Designing a nanobody against a bacterial DUF86 protein

The starting nanobody sits across two helices and the tail of its target, a bacterial DUF86 domain-containing protein.

Target sequence: MEADQLGRLRDILEAARLIARYVANTSENAFLGDTQKQDAVIRRLEIIGEATAHLNENTRREVPALPFRKMRGMRNIVAHEYANVNLKIVWEVATVHVPEVCAALEQFFARQEE

Starting nanobody: QVQLVESGGGLVQAGGSLRLSCAASGFDFDESIMRWYRQAPGKEREWVAAIINYTGRTYYADSVKGRFTISRDNAKNTVYLQMNSLKPEDTAVYYCNVLENSGRHSVAKYWGQGTQVTVSA

The predicted pose of the binder on its target:
């Protein structure tokens, strides 16, 4: 895997870990009332979606545990502002799907072949 | 600048034990994912074990699971590999490794010099 592809995967992991910290010890109700935290999570979702768009076919084959369709869609959740940015969907993505991305990348980086 | 220094290798009889150390500097150890690899003569480098330093979660190759234990000491910026029930096929140079930033959207693999482990029958 090329260094720029590994770098993109690392960017995704870093963004995912930041989302996990932002929502740690936070209720859904508190998140829905916290514009600053919402903006921070949304920005990290955009970064994940953007970095995912730079992953080539070989990279996607090497990390099959990653949910690439969902990850590409993370940017679209926030790009559809006229869809009334569904903050409950943002919350679900941040608390359910982002941890799956984080776990898959942690396992990949832990077990990376030479 | 990233530095990794392995130590603790040596000659041991089959069934014996060794503990390897990897002293790390030049990066955020607490936020890193670190790995052990080994390379036997004439073979490709083989992944052995890994630790996620911020959670303590560990991973092992099937060939060493149950015999080797990876651990860390964040206060000393050091990762360990406890190798028990050693077999001649464990004979190799052992390397520790980390992935760290090397530029915009780019990472590099950083390797130690390695430490030789030799297991006699």
């Amino acid at each position: 895997m090329e260094a720029d592809q590994l770098g993109r995967l690392r960017d995704i992991l870093e963004a995912a870990r930041l989302i996990a910290r932002y929502v740690a010890n936070t209720s859904e109700n508190a998140f829905l009332g916290d514009t600053q935290k919402q903006d921070a999570v949304i920005r990290r979702l955009e970064i994940i979606g953007e970095a995912t768009a730079h992953l080539n076919e070989n990279t996607r084959r090497e990390v099959p545990a990653l949910p690439f369709r969902k990850m590409r869609g993370m940017r679209n959740i926030v790009a559809h502002e006229y869809a009334n940015v569904n903050l409950k969907i943002v919350w679900e993505v941040a608390t359910v799907h982002v941890p799956e991305v984080c776990a898959a990348l942690e396992q990949f980086f832990a077990r990376q072949e030479e | 600048q990233v530095q990794l220094v392995e130590s603790g290798g040596g000659l041991v009889q089959a069934g014996g034990s060794l503990r390897l150390s990897c002293a790390a500097s030049g990066f955020d150890f607490d936020e890193s994912i670190m790995r052990w690899y080994r390379q036997a003569p004439g073979k490709e480098r083989e992944w052995v074990a890994a630790i996620i330093n911020y959670t303590g979660r560990t991973y092992y190759a099937d060939s060493v699971k149950g015999r080797f234990t990876i651990s860390r000491d964040n206060a000393k910026n050091t990762v360990y590999l406890q190798m028990n029930s050693l077999k001649p096929e464990d004979t190799a140079v052992y390397y520790c490794n980390v992935l760290e930033n090397s530029g915009r959207h780019s990472v590099a693999k950083y390797w130690g010099q390695g430490t030789q482990v030799t297991v006699s029958a």

CDR3 lies against the first helix, around target Arg10. CDR1 and CDR2 cover the last helix, around target Glu106, Phe109 and Ala110, while the framework meets the tail. All structures and binding changes here come from a computational model and are not measured. Numbering is sequential along each chain, and residues belong to the nanobody unless marked as the target's.

What happens with p.Glu31Asn and p.Gly103Ser, given that Glu31 forms a salt bridge with target Arg17 and Gly103 has no lasting contact? The variant comes out behind the start in the prediction. Asn31 hydrogen-bonds to and rests against that arginine, which may not make up for the lost charge pairing.

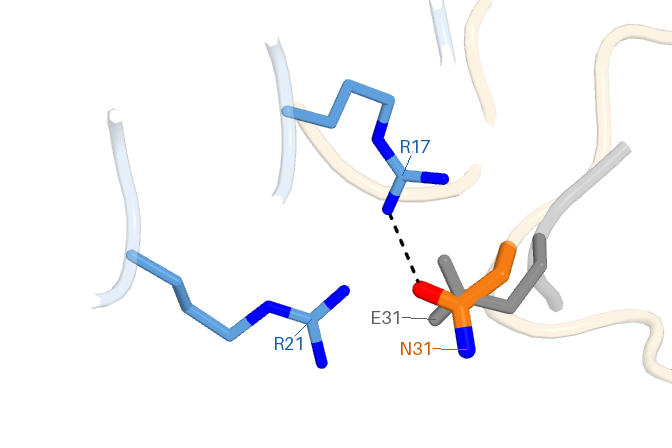
Here p.Glu31Asn appears near target Arg17 and Arg21, with the old side chain gray, the new orange and target residues blue. Only one of the repeated predictions is pictured each time, with dashes for its possible hydrogen bonds; only those that persist from model to model count as bonds in the text.

How do p.Asn101Leu and p.Arg104Pro fare, when Asn101 only grazes target Arg10 and Glu14, and Arg104 has no regular partner? They are predicted to be beneficial, making this variant the current lead. Leu101 lies against target Arg10, the backbones of Leu101 and Gly103 hydrogen-bond to it, and Glu100 loses its salt bridge there. Pro104 makes little contact but may stiffen the loop.

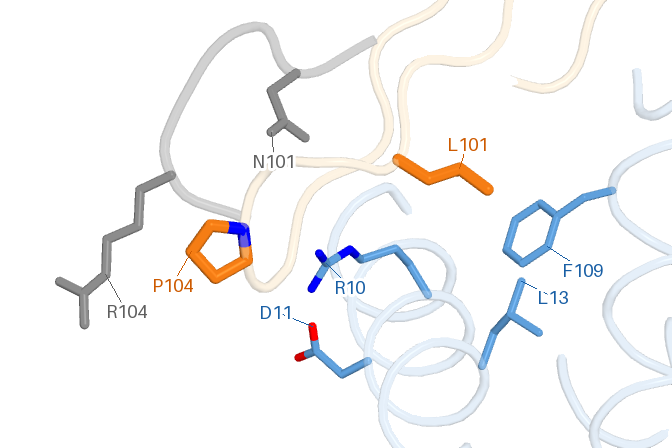
Target Arg10 and Asp11 accompany p.Asn101Leu and p.Arg104Pro, with the old binder overlaid on the new pose.

What about p.Arg35Ile and p.Tyr59Ile, where Arg35 hydrogen-bonds to the backbone of target Phe109, Tyr59 touches target Gln107, and both touch target Ala110? This variant scores far below the current lead and cannot be reliably placed. Isoleucine's side chain cannot donate that hydrogen bond, one possible cause.

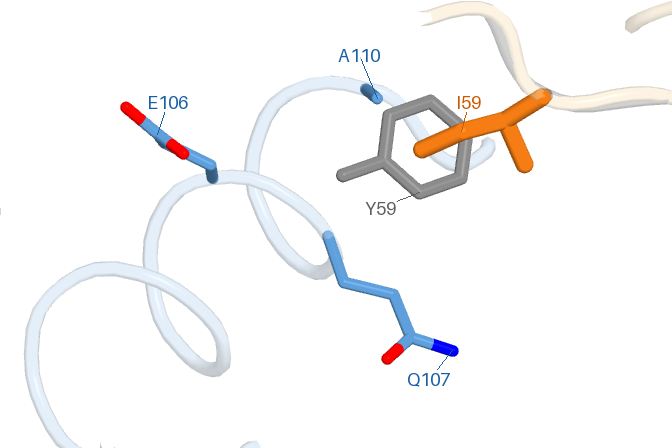
Overlaid on the earlier pose, p.Tyr59Ile appears near target Gln107 and Ala110.

Ala50 touches target Ala110, and the Gly103 backbone bonds to target Arg10, so what do p.Ala50Tyr and p.Gly103Phe do? They are computed to be strongly unfavorable. No dependable pose emerges, though either new ring might crowd the interface.

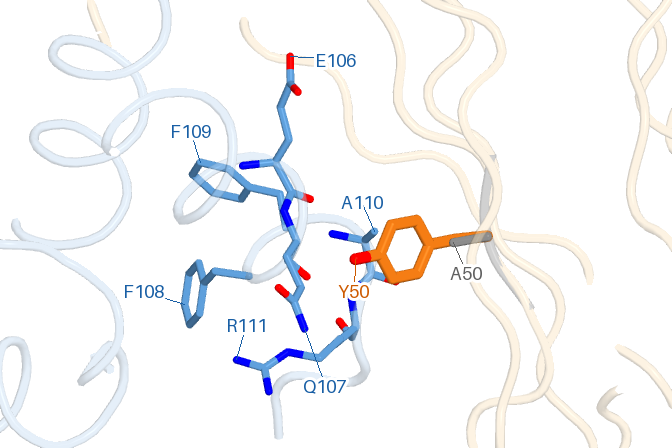
The earlier pose frames p.Ala50Tyr beside target Phe109 and Ala110.

What follows from p.Tyr54Phe and p.Val107Ala, when Tyr54 touches target Arg17 and hydrogen-bonds to target Glu106, and Val107 nestles against target Leu6, Arg10 and Phe109? The prediction puts this variant far behind. Phe54 keeps only the arginine contact and Ala107 has no steady partner. Losing the hydroxyl and the nonpolar packing probably outweighs a new salt bridge from Arg57 to target Glu106.

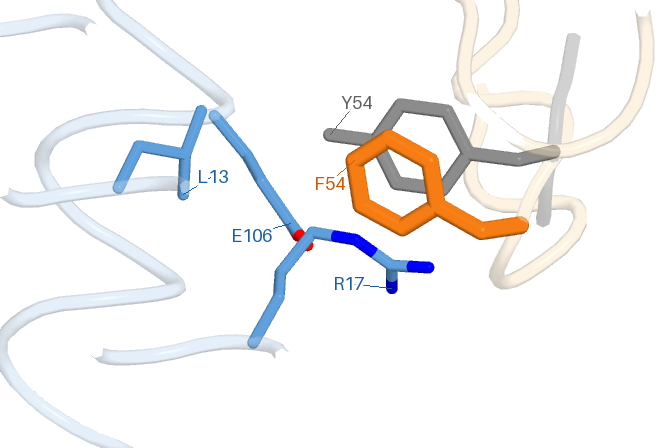
This view shows p.Tyr54Phe with target Arg17 and Glu106.

With Ile33 against target Phe109 and Leu101 holding target Arg10, how do p.Ile33Leu and p.Leu101Phe compare? They score below the current lead. Leu33 adds target Ala110, and Phe101 reaches target Leu13 and Phe109, but its backbone hydrogen bond disappears and Val107 loses target Phe109. The ring may displace useful contacts.

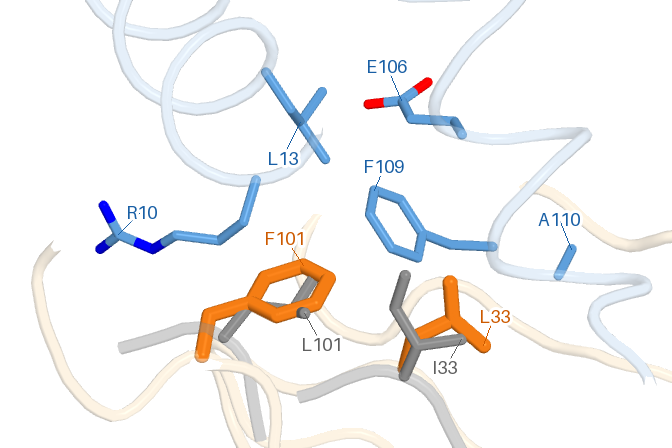
Both p.Ile33Leu and p.Leu101Phe are drawn with target Arg10, Leu13 and Phe109.

What of p.Thr55Asn and p.Tyr59Phe, where Thr55 has no stable contact and Tyr59 covers target Gln107 and Ala110? The pair is computed to be favorable and joins the current lead. Phe59 preserves the packing, Asn55 hydrogen-bonds to target Glu106, and Arg57 now pairs with that glutamate and contacts target Ala103. This richer polar network plausibly explains the gain.

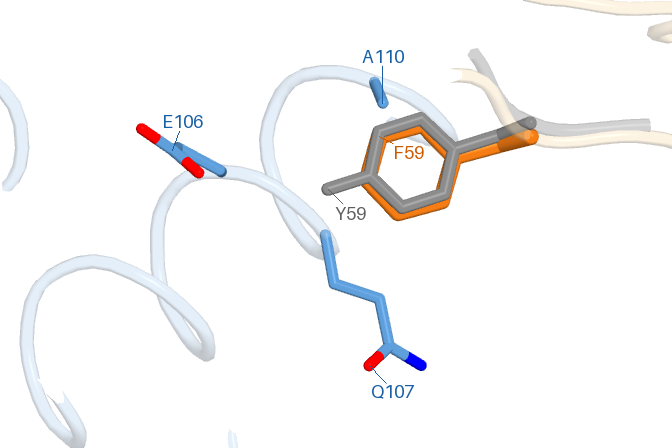
Target Glu106, Gln107 and Ala110 are shown with p.Tyr59Phe.

Ile52 leans on target Glu106 and the Gly103 backbone bonds to target Arg10, so where do p.Ile52Val and p.Gly103Ser land? They come out ahead in the prediction, and both carry forward. The new residues make the same contacts as the old, leaving the gain unexplained.

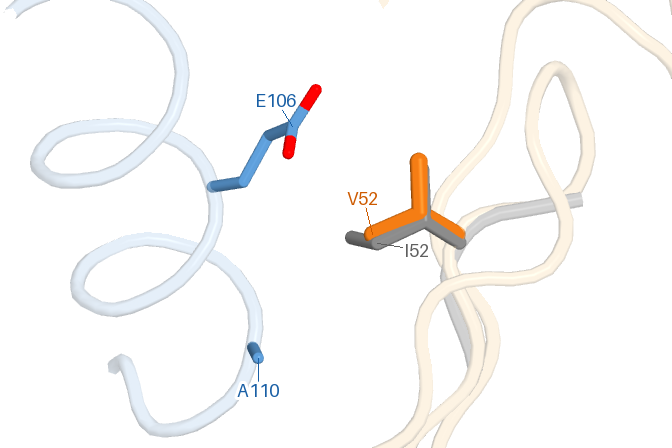
Here p.Ile52Val sits near target Glu106 and Ala110.

What do p.Ile33Tyr and p.Lys109Asp bring, when Ile33 touches target Phe109, and Lys109 bonds to the backbone of target Glu113 and touches target Glu114? They are predicted to be strongly deleterious, with no trustworthy pose. Tyrosine may be too bulky, or the acidic tail may repel aspartate.

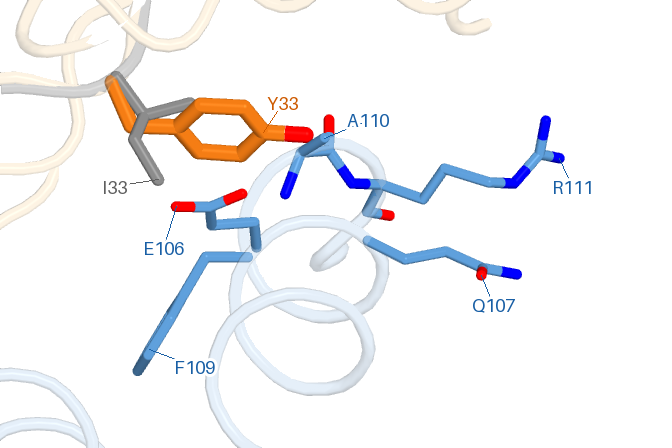
On the earlier pose, p.Ile33Tyr appears beside target Phe109 and Ala110.

How about p.Ala50Met and p.Ser103Glu, replacing the alanine against target Ala110 and the serine whose backbone holds target Arg10? The variant scores far below the current lead, and its placement is uncertain. Crowding at position 50 is plausible, although the added charge could also matter.

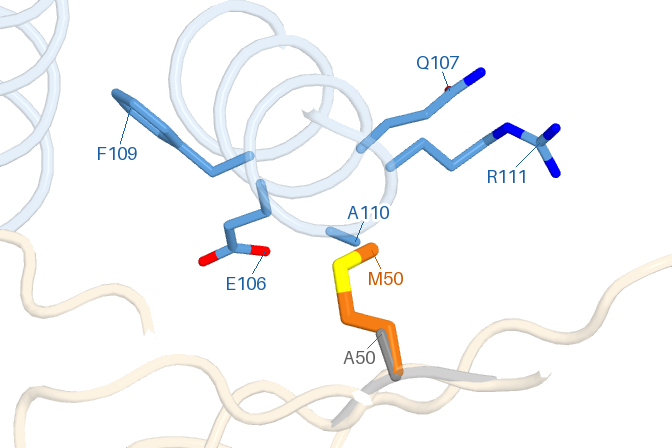
An overlay on the earlier pose shows p.Ala50Met near target Ala110.

Arg35 now bonds to the backbones of target Phe109 and Gln112 and, like Ala50, touches target Ala110, so what comes of p.Arg35Lys and p.Ala50Arg? The computed effect is strongly unfavorable, again without a reliable pose. Every larger residue tried at position 50 shares this result, suggesting limited room, though none is tested alone.

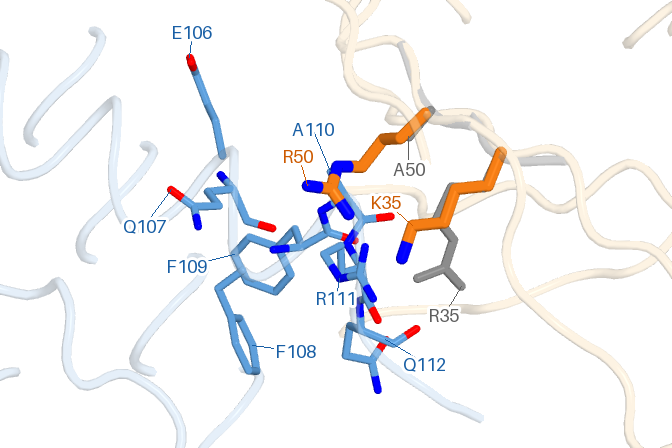
The earlier pose carries p.Arg35Lys and p.Ala50Arg near target Phe109, Ala110 and Gln112.

What if p.Arg35Lys comes instead with p.Pro104Leu, at a proline that just brushes target Arg10 and Asp11? This variant comes out behind in the prediction. Lys35 keeps the arginine's contacts, which points to Arg50 as the previous variant's larger problem. Leu104 remains peripheral, but Leu101 and Lys109 lose packing, perhaps because CDR3 loosens.

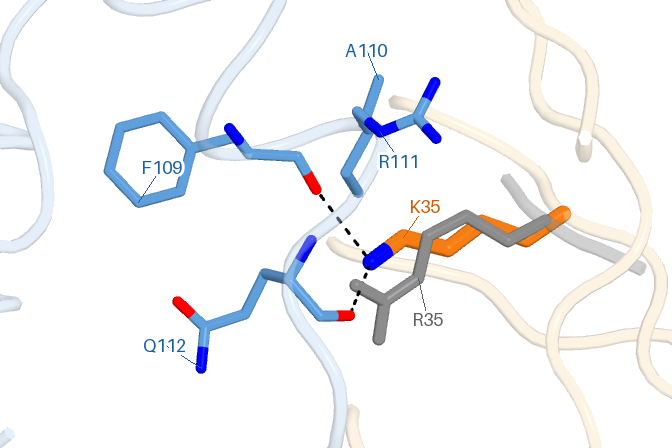
This close-up shows p.Arg35Lys with target Phe109, Ala110 and Gln112.

How do p.Tyr54Phe and p.Leu101Gln perform, when Tyr54 spans target Arg17 and Glu106, and Leu101 holds target Arg10? They score far below the current lead. Phe54 shifts to target Arg21, Gln101 hardly reaches target Arg10, and Ser103 and His105 lose backbone hydrogen bonds. New salt bridges elsewhere apparently cannot compensate.

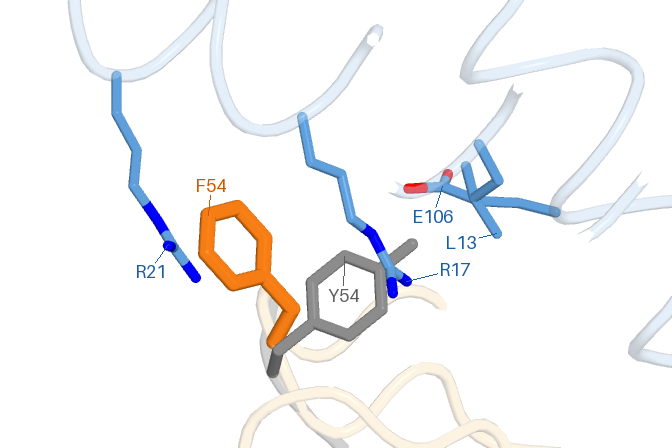
Target Arg17, Arg21 and Glu106 are drawn around p.Tyr54Phe.

With Ile33 on target Phe109 and Asn55 bonded to target Glu106, what is the effect of p.Ile33Val and p.Asn55Leu? It is predicted to be strongly deleterious, and the pose is unresolved. Leucine lacks asparagine's hydrogen-bonding amide and valine has less reach than isoleucine, so either could contribute.

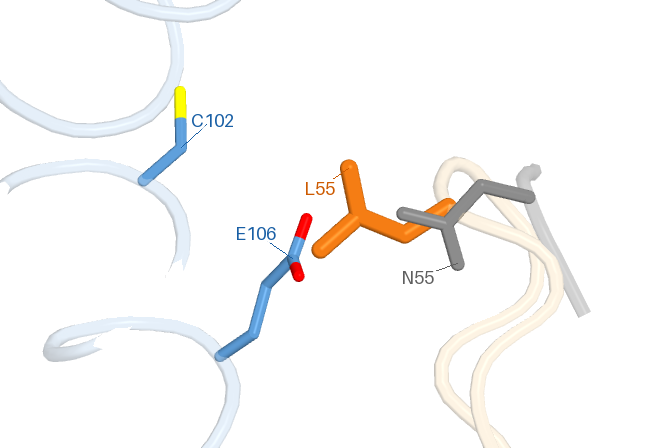
Placed on the earlier pose, p.Asn55Leu appears with target Cys102 and Glu106.

What results from p.Val52Tyr and p.Arg57Ser, where Val52 touches target Glu106, and Arg57 bonds to that glutamate and the backbone of target Ala103? The prediction leaves the variant far behind, with no convincing placement. Serine cannot form the salt bridge, and tyrosine may overfill the space.

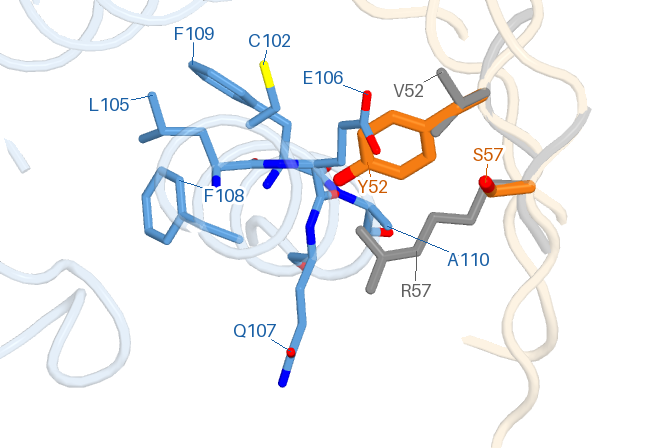
Both p.Val52Tyr and p.Arg57Ser are overlaid on the earlier pose near target Leu105 and Glu106.

Phe59 covers target Glu106, Gln107 and Ala110, and Val107 meets target Leu6, Arg10 and Phe109, so how do p.Phe59Val and p.Val107Leu fare? They are computed to be strongly unfavorable. Val59 trades target Glu106 for target Arg111, and Leu107 loses target Phe109. Shape seems to matter beyond hydrophobicity alone.

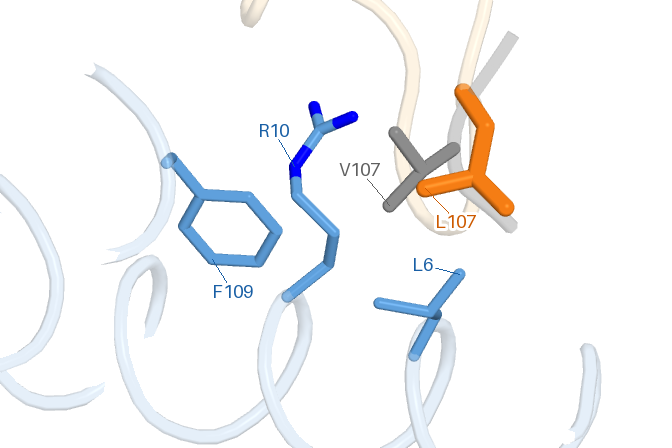
Here p.Val107Leu is shown with target Leu6, Arg10 and Phe109.

The best design comes out far ahead of the start in the prediction, with a confidently modelled interface. It carries p.Ile52Val, p.Thr55Asn, p.Tyr59Phe, p.Asn101Leu, p.Gly103Ser and p.Arg104Pro.

Final nanobody: QVQLVESGGGLVQAGGSLRLSCAASGFDFDESIMRWYRQAPGKEREWVAAIVNYNGRTFYADSVKGRFTISRDNAKNTVYLQMNSLKPEDTAVYYCNVLELSSPHSVAKYWGQGTQVTVSA

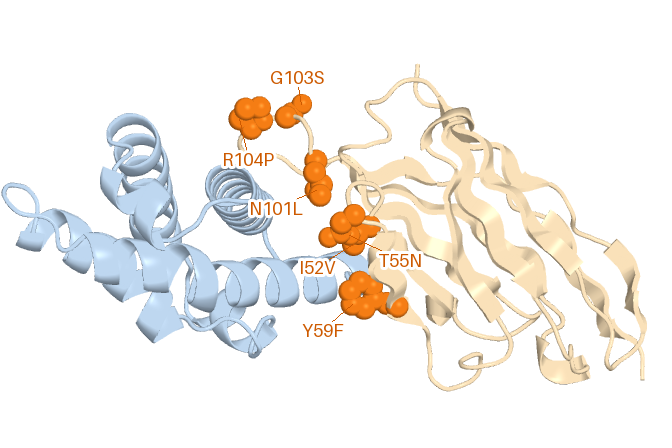
The final complex shows the target in pale blue, the binder in pale orange and the substituted side chains as orange spheres.

Because the substitutions come in pairs, preferences at single positions remain inferences. On the last helix, the predictions favor surrounding target Glu106 with hydrogen-bond donors and positive charge, supplied by Tyr54, Asn55 and Arg57, beside a compact Val52. They favor small Ala50 and aromatic Phe59 against target Ala110, and branched, nonpolar Ile33 and Val107 against target Phe109.

On the first helix, they favor a CDR3 that offers its backbone to target Arg10, with Leu101 packing and Pro104 perhaps holding the shape, plus an acidic Glu31 facing target Arg17. Long, basic Arg35 and Lys109 hold the target's backbone toward the tail. The predictions argue against added bulk at positions 33, 50 and 52, losing the ring at 59, an acid at 109, and removing the polar partners of target Glu106.